# Editing a nanobody against a LAGLIDADG homing endonuclease domain-containing protein

Target sequence: MEKWKGVIISESLKEPSIINKFHVYKVKVSKNEHDIDKYGNKGRWHLYWVYATKKQIEDLKRCIKQKWYVHFWQKNKIIAVFYGKSFEFLTDKKQTWKSVLKYGISIGIKEEQLDFPIE

Starting nanobody (VHH): EVQLVESGGGVVQPGGSLRLSCAASGFSISGFSLYWYRQAAGIERELIASITMYGITSYVDSVKGRFTISRDNSENTMYLQMNSLRAEDTGLYYCAARKKLTGFVPSDEYWGQGTLVTVSS

Here is the predicted structure of the unmutated complex.
Amino acid sequence: MEKWKGVIISESLKEPSIINKFHVYKVKVSKNEHDIDKYGNKGRWHLYWVYATKKQIEDLKRCIKQKWYVHFWQKNKIIAVFYGKSFEFLTDKKQTWKSVLKYGISIGIKEEQLDFPIE
Amino acid sequence: EVQLVESGGGVVQPGGSLRLSCAASGFSISGFSLYWYRQAAGIERELIASITMYGITSYVDSVKGRFTISRDNSENTMYLQMNSLRAEDTGLYYCAARKKLTGFVPSDEYWGQGTLVTVSS
């Protein structure tokens, strides 16, 4: 009875191996290069679409890197997970977004990235 | 053919109002976050207003309370109502639409060509 869906970027996690505990149903390696190391080598994002329980979502609080979030959705409900903190809010009720937006901005995430797209 | 087309720009006196439109064709805006940028002469393009696919709006301080972004998914169009216009608001106004896989990973991005707003007395 895993009813939450989400997209995990493995690069957002301190220990990406935690993804093995999720039910992964889609994987994508991005085509665009996004990181360049000091030798000019480029990387790509690794995206995992998952089904998750609330417990699995909460467990990610310890595993996600600073200044990142991952989010999960179930119908009109969203859970956003940051390092050490999570927020539950509704897609169609603006007042429920105030806390997650304030928090994300406070840790340096651009407001335009706090849009929490769902499928 | 994917397009965003701005309209509604023009010359207006300080204190006046204009309403900009951004009409989309070739795709549906319903899954997109939508944005207005402006570019004054000699300055880099700046984001001034945004509206998410959920209808949540954000504004830079210089326009807050004077400008209102809105969207009409059934007309596939977004708007910028600009009130109490000032000389500083003069510039080329662009609309943009972004659809993302996550908050950090873009998928599709479309831009308009811009519409000129001149505020002068």

The site on this homing endonuclease domain-containing protein combined hydrophobic surfaces with acidic residues. The binder's CDR3 lay against target strand residues V7, I9 and L47 and the loop aromatics W45, W68 and Y69, while binder K100 paired with target D115. In CDR2, binder Y54 and I56 met the target helix bearing W97.

Numbering is sequential along each chain and follows no antibody scheme. All structures and effects on binding were computational predictions, not measurements.

## Variant 1: F104->Y

The binder was changed by F104->Y, and predicted binding improved. This CDR3 ring kept its contacts with target I9, W68, Y69 and Q113 and added a hydrogen bond to the Y69 backbone. Tyrosine's hydroxyl plausibly supplied a polar anchor without sacrificing aromatic packing, although the pose and other contacts also shifted. This became the working design.

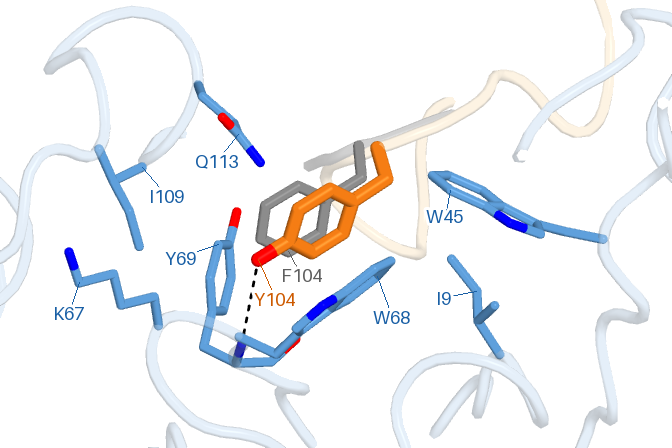
F104->Y, with the old side chain gray, the new one orange, and target residues including I9, W68, Y69 and Q113 blue. Throughout, dashed lines are the polar contacts of just the one model drawn; the discussion ignores those that don't recur across predictions.

## Variant 2: T52->N

T52->N probably impaired binding, according to the model. In CDR2, threonine had grazed target D115, and asparagine only brushed D115 and W97. Elsewhere some contacts formed, but binder M53 lost target P117 and binder L101 lost target V7 and W73, which may explain the decline. The edit was set aside.

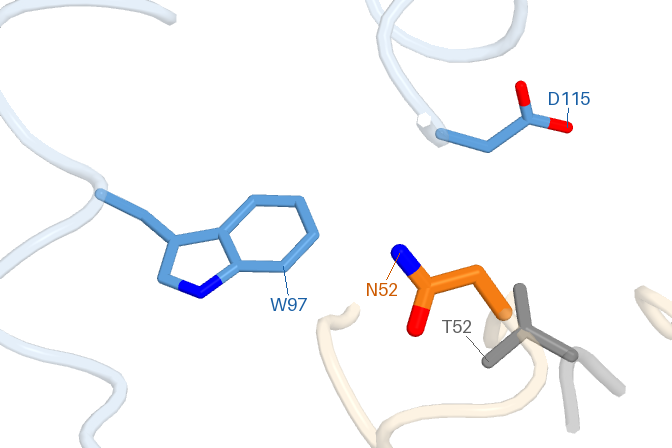
T52->N beside target W97 and D115.

## Variant 3: Y104->P

Once Y104->P was introduced, the modelled interaction weakened sharply. Proline still met target W68 and Y69, but lost I9, Q113 and the hydrogen bond, and the pose moved. Its small ring probably could not fill the space, and it may have bent CDR3. Tyrosine stayed.

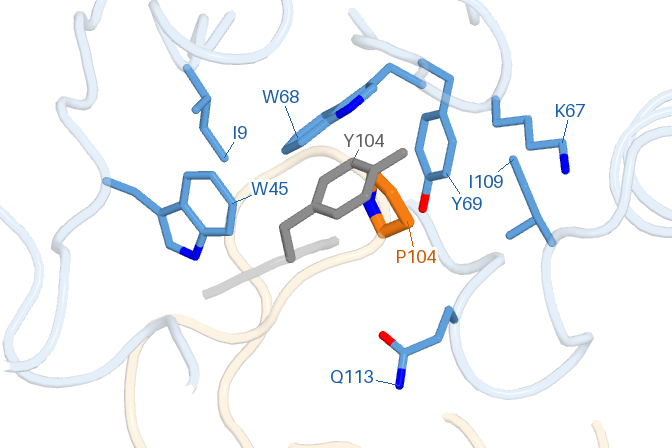
Y104->P among target I9, W68, Y69 and Q113.

## Variant 4: V105->Q

The edit V105->Q brought a large drop in predicted binding. This CDR3 valine had rested on target W45 and L47. A polar amide may suit that greasy patch poorly, but the variant could not be placed reliably, so its contacts were unknown. Valine was retained.

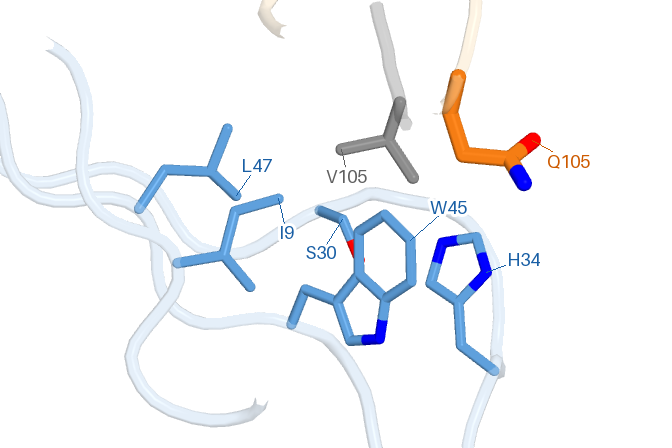
V105->Q with target I9, W45 and L47.

## Variant 5: L101->E

L101->E was predicted to impair binding severely. In CDR3, leucine had touched target V7, W49, W73, P117, I118 and E119. In a shifted pose, glutamate met target K28, L47 and W49, forming a salt bridge with K28. The charge pair apparently could not repay the lost hydrophobic packing, and the edit was dropped.

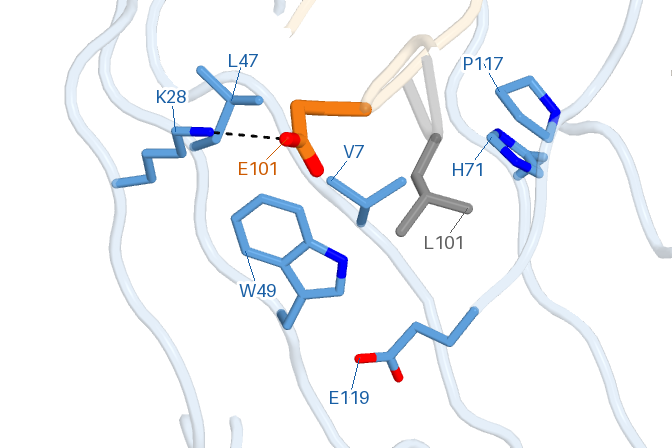
L101->E near target V7, K28, L47 and W49.

## Variant 6: S30->K, T52->N and P106->V

Once S30->K, T52->N and P106->V were introduced, the computed interaction strengthened. Binder positions 30 in CDR1 and 106 in CDR3 had no lasting target contact before or after, while N52 now packed against target D115. The pose shifted, bringing binder framework L47 onto target E112 and adding a hydrogen bond from binder Y54 to the target I118 backbone.

T52->N alone had been unfavorable, so its effect may depend on context, and no single edit could be credited. All three entered the working design.

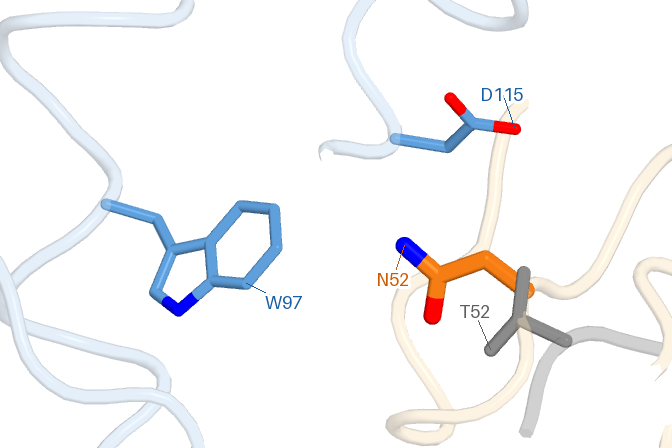
T52->N with target W97 and D115.

## Variant 7: S33->G, G55->R and K100->I

The binder received S33->G, G55->R and K100->I, and predicted binding fell steeply. Target D115 lost both its hydrogen bond from CDR1 S33 and its salt bridge with CDR3 K100. The new isoleucine lay against target Q113, while R55 in CDR2 merely kept a backbone bond to target K94. Binder Y104 also lost target I9 and Y69. Stripping a carboxylate of its partners was a plausible cost, though the edits were not separated. None was kept.

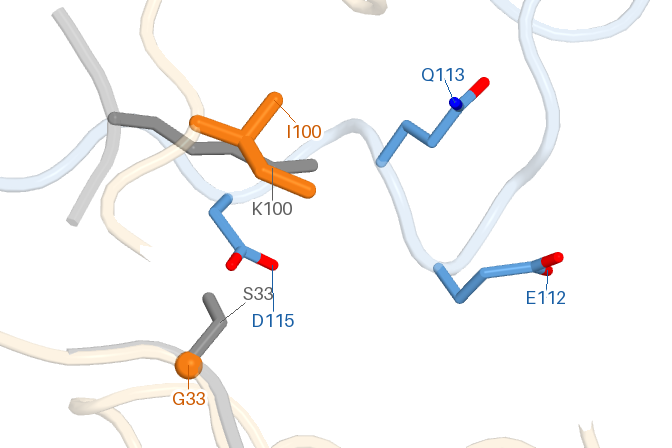
K100->I and S33->G near target E112, Q113 and D115, with the old binder laid onto the new pose.

## Variant 8: M53->Q

M53->Q made little difference to predicted binding. The CDR2 methionine had leaned on target P117, whereas glutamine only skimmed target I118, suggesting that the P117 contact contributed little. The working design kept methionine.

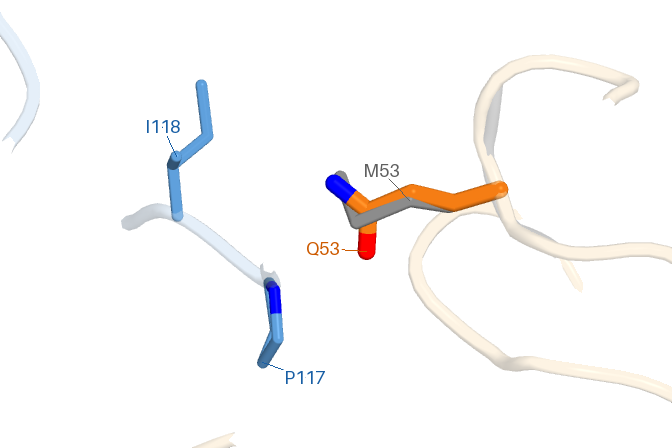
M53->Q beside target P117 and I118.

## Variant 9: R98->K

With R98->K in place, the modelled interaction persisted essentially unaltered. Neither side chain at this CDR3 position engaged the target consistently, and the positive charge was conserved. Arginine remained.

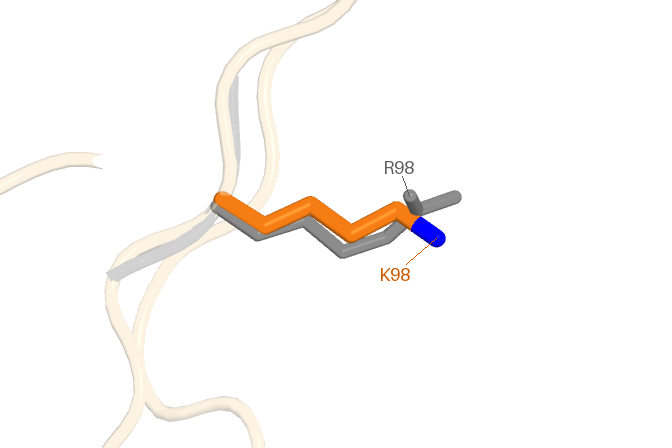
R98->K, with no target residue close enough to draw.

## Variant 10: T57->A

The binder was changed by T57->A, and what followed was better predicted binding. Both residues at this CDR2 position only grazed target E111, so the contacts did not explain the gain. Alanine joined the working design.

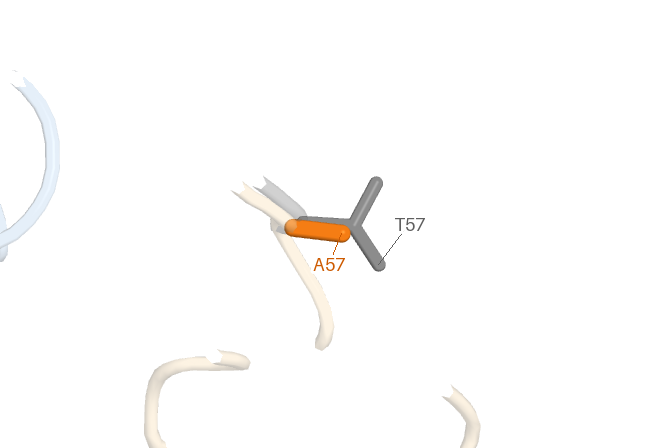
T57->A, with no target residue within drawing range.

## Variant 11: S58->Q

S58->Q was expected to impair binding. The CDR2 serine had packed against target E111 and hydrogen-bonded to it. Glutamine kept the packing but bonded to the E111 backbone instead. Among other changes, binder L47 lost target E112 and binder G103 lost its bond to target Q113. The longer side chain may have fitted this spacing less well, and serine stayed.

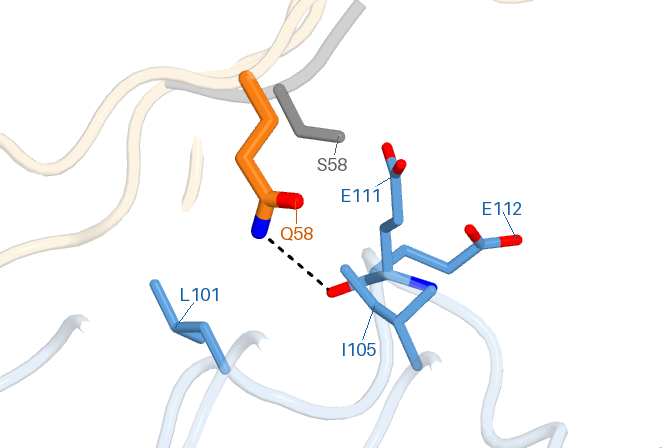
S58->Q near target L101, I105, E111 and E112.

## Variant 12: S58->T, T102->V and Y104->M

Once S58->T, T102->V and Y104->M were introduced, the predicted interaction weakened greatly. Binder T58 lacked serine's hydrogen bond to target E111, while binder V102 kept target V7 and I9 and added H71. Of tyrosine's partners, M104 retained only target Q113. Losing the aromatic ring was a likely contributor, though not an isolated one. All three edits were discarded.

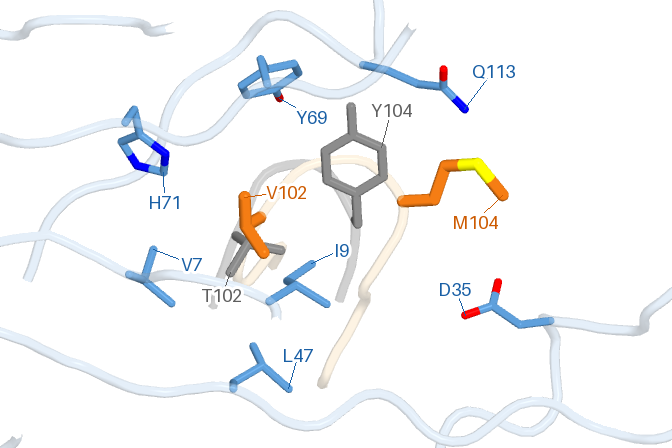
Y104->M and T102->V among target V7, I9, Y69, H71 and Q113.

## Variant 13: F32->L

The edit F32->L had no clear net effect on computed binding. Neither residue at this CDR1 position held a stable target contact, which fitted the neutral result. Phenylalanine was retained.

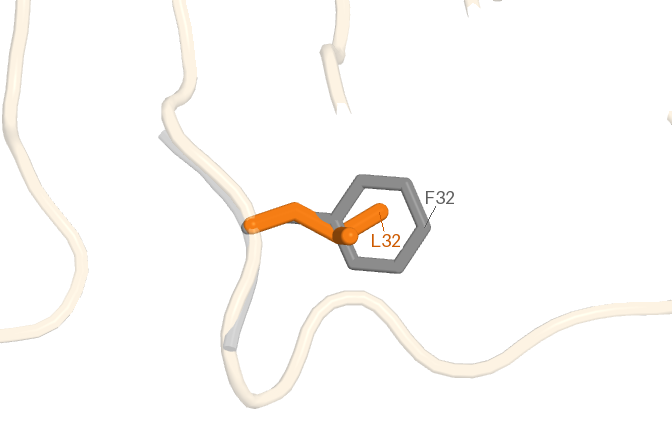
F32->L, with no target residue near enough to show.

## Variant 14: S50->G

S50->G was predicted to weaken binding. Serine had lightly touched target E112, and glycine made no persistent contact. Binder S58 also lost its hydrogen bond to target E111, so S50 may have helped position its CDR2 neighbors. The edit was not carried forward.

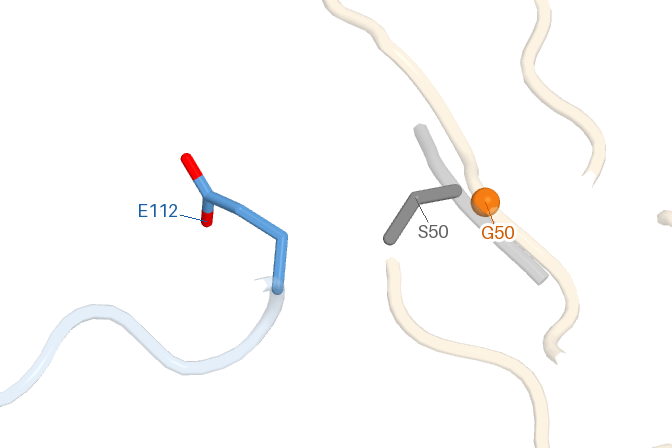
S50->G beside target E112.

## Variant 15: S33->F, G103->I and Y104->W

With S33->F, G103->I and Y104->W in place, the modelled interaction became much weaker. Binder F33 packed against target D115 and P117, binder I103 against target Y69 and Q113, and binder W104 against target W45, W68 and Y69. Yet each position gave up a hydrogen bond, to target D115, Q113 and Y69 respectively. Taken together, the extra bulk seemed a poor substitute for those bonds, and the working design stood.

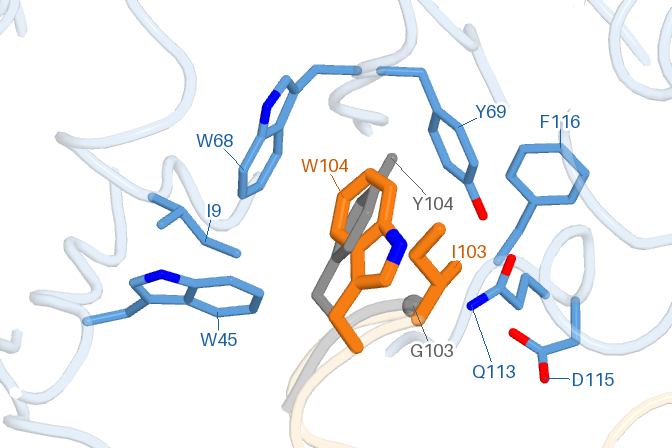
Y104->W and G103->I among target I9, W45, W68, Y69 and Q113.

## Variant 16: Y54->R, Y104->F and V105->L

The binder was changed by Y54->R, Y104->F and V105->L, and a large loss of predicted binding followed. In CDR2, Y54 had packed against target T91, W97, F116 and I118, bonding to the backbones of the last two. Arginine kept only W97 of these, while its new contacts included salt bridges with target E111 and D115. In CDR3, F104 lacked the bond to target Y69, and L105 added target S30 to valine's contacts.

The pose shifted, and binder S33 lost its bond to target D115. The new charge pairs apparently could not offset the combined disruption, so the edits were rejected.

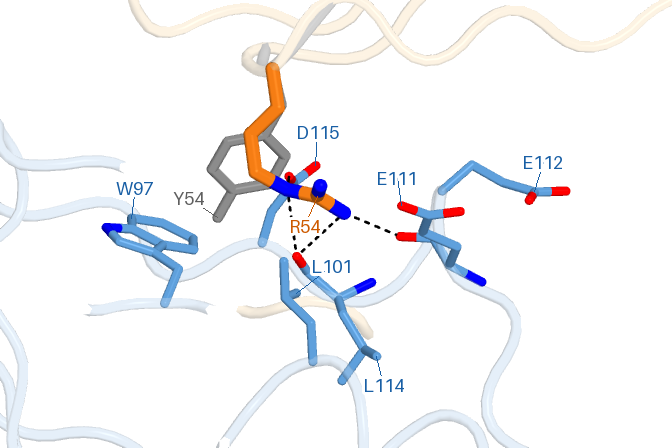
Y54->R near target W97, E111 and D115, with the old binder laid onto the new pose.

## The final design and what this target favors

The best design was variant 10, carrying S30->K, T52->N, T57->A, F104->Y and P106->V. It was predicted to bind far better than the starting nanobody, with a confidently modelled interface.

Final sequence: EVQLVESGGGVVQPGGSLRLSCAASGFSIKGFSLYWYRQAAGIERELIASINMYGIASYVDSVKGRFTISRDNSENTMYLQMNSLRAEDTGLYYCAARKKLTGYVVSDEYWGQGTLVTVSS

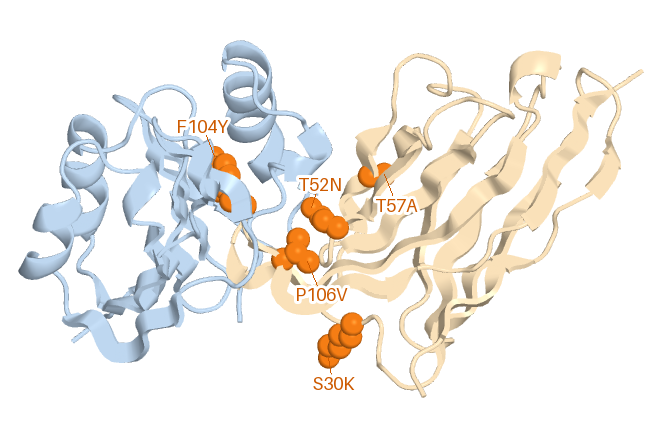
The final complex, with the target pale blue, the binder pale orange, and side chains that differ from the start as orange spheres.

The predictions favored a CDR3 that covered the target's hydrophobic surface: leucine at 101 against target L47 and W49, valine at 105 against target W45 and L47, and tyrosine at 104 for both aromatic packing and a bond to the target Y69 backbone. In CDR2, aromatic Y54 and aliphatic I56 covered target W97, although neither was edited alone.

At the target's acidic patch, the favored design placed small hydrogen-bond donors, binder S33 at target D115 and binder S58 at target E111, with binder S50 nearby and K100 supplying a positive charge for D115.

The predictions argued against glutamate at binder position 101, glutamine at 105 or 58, proline at 104 and glycine at 50. They also disfavored combinations that traded established hydrogen bonds and aromatic packing for bulk or new salt bridges.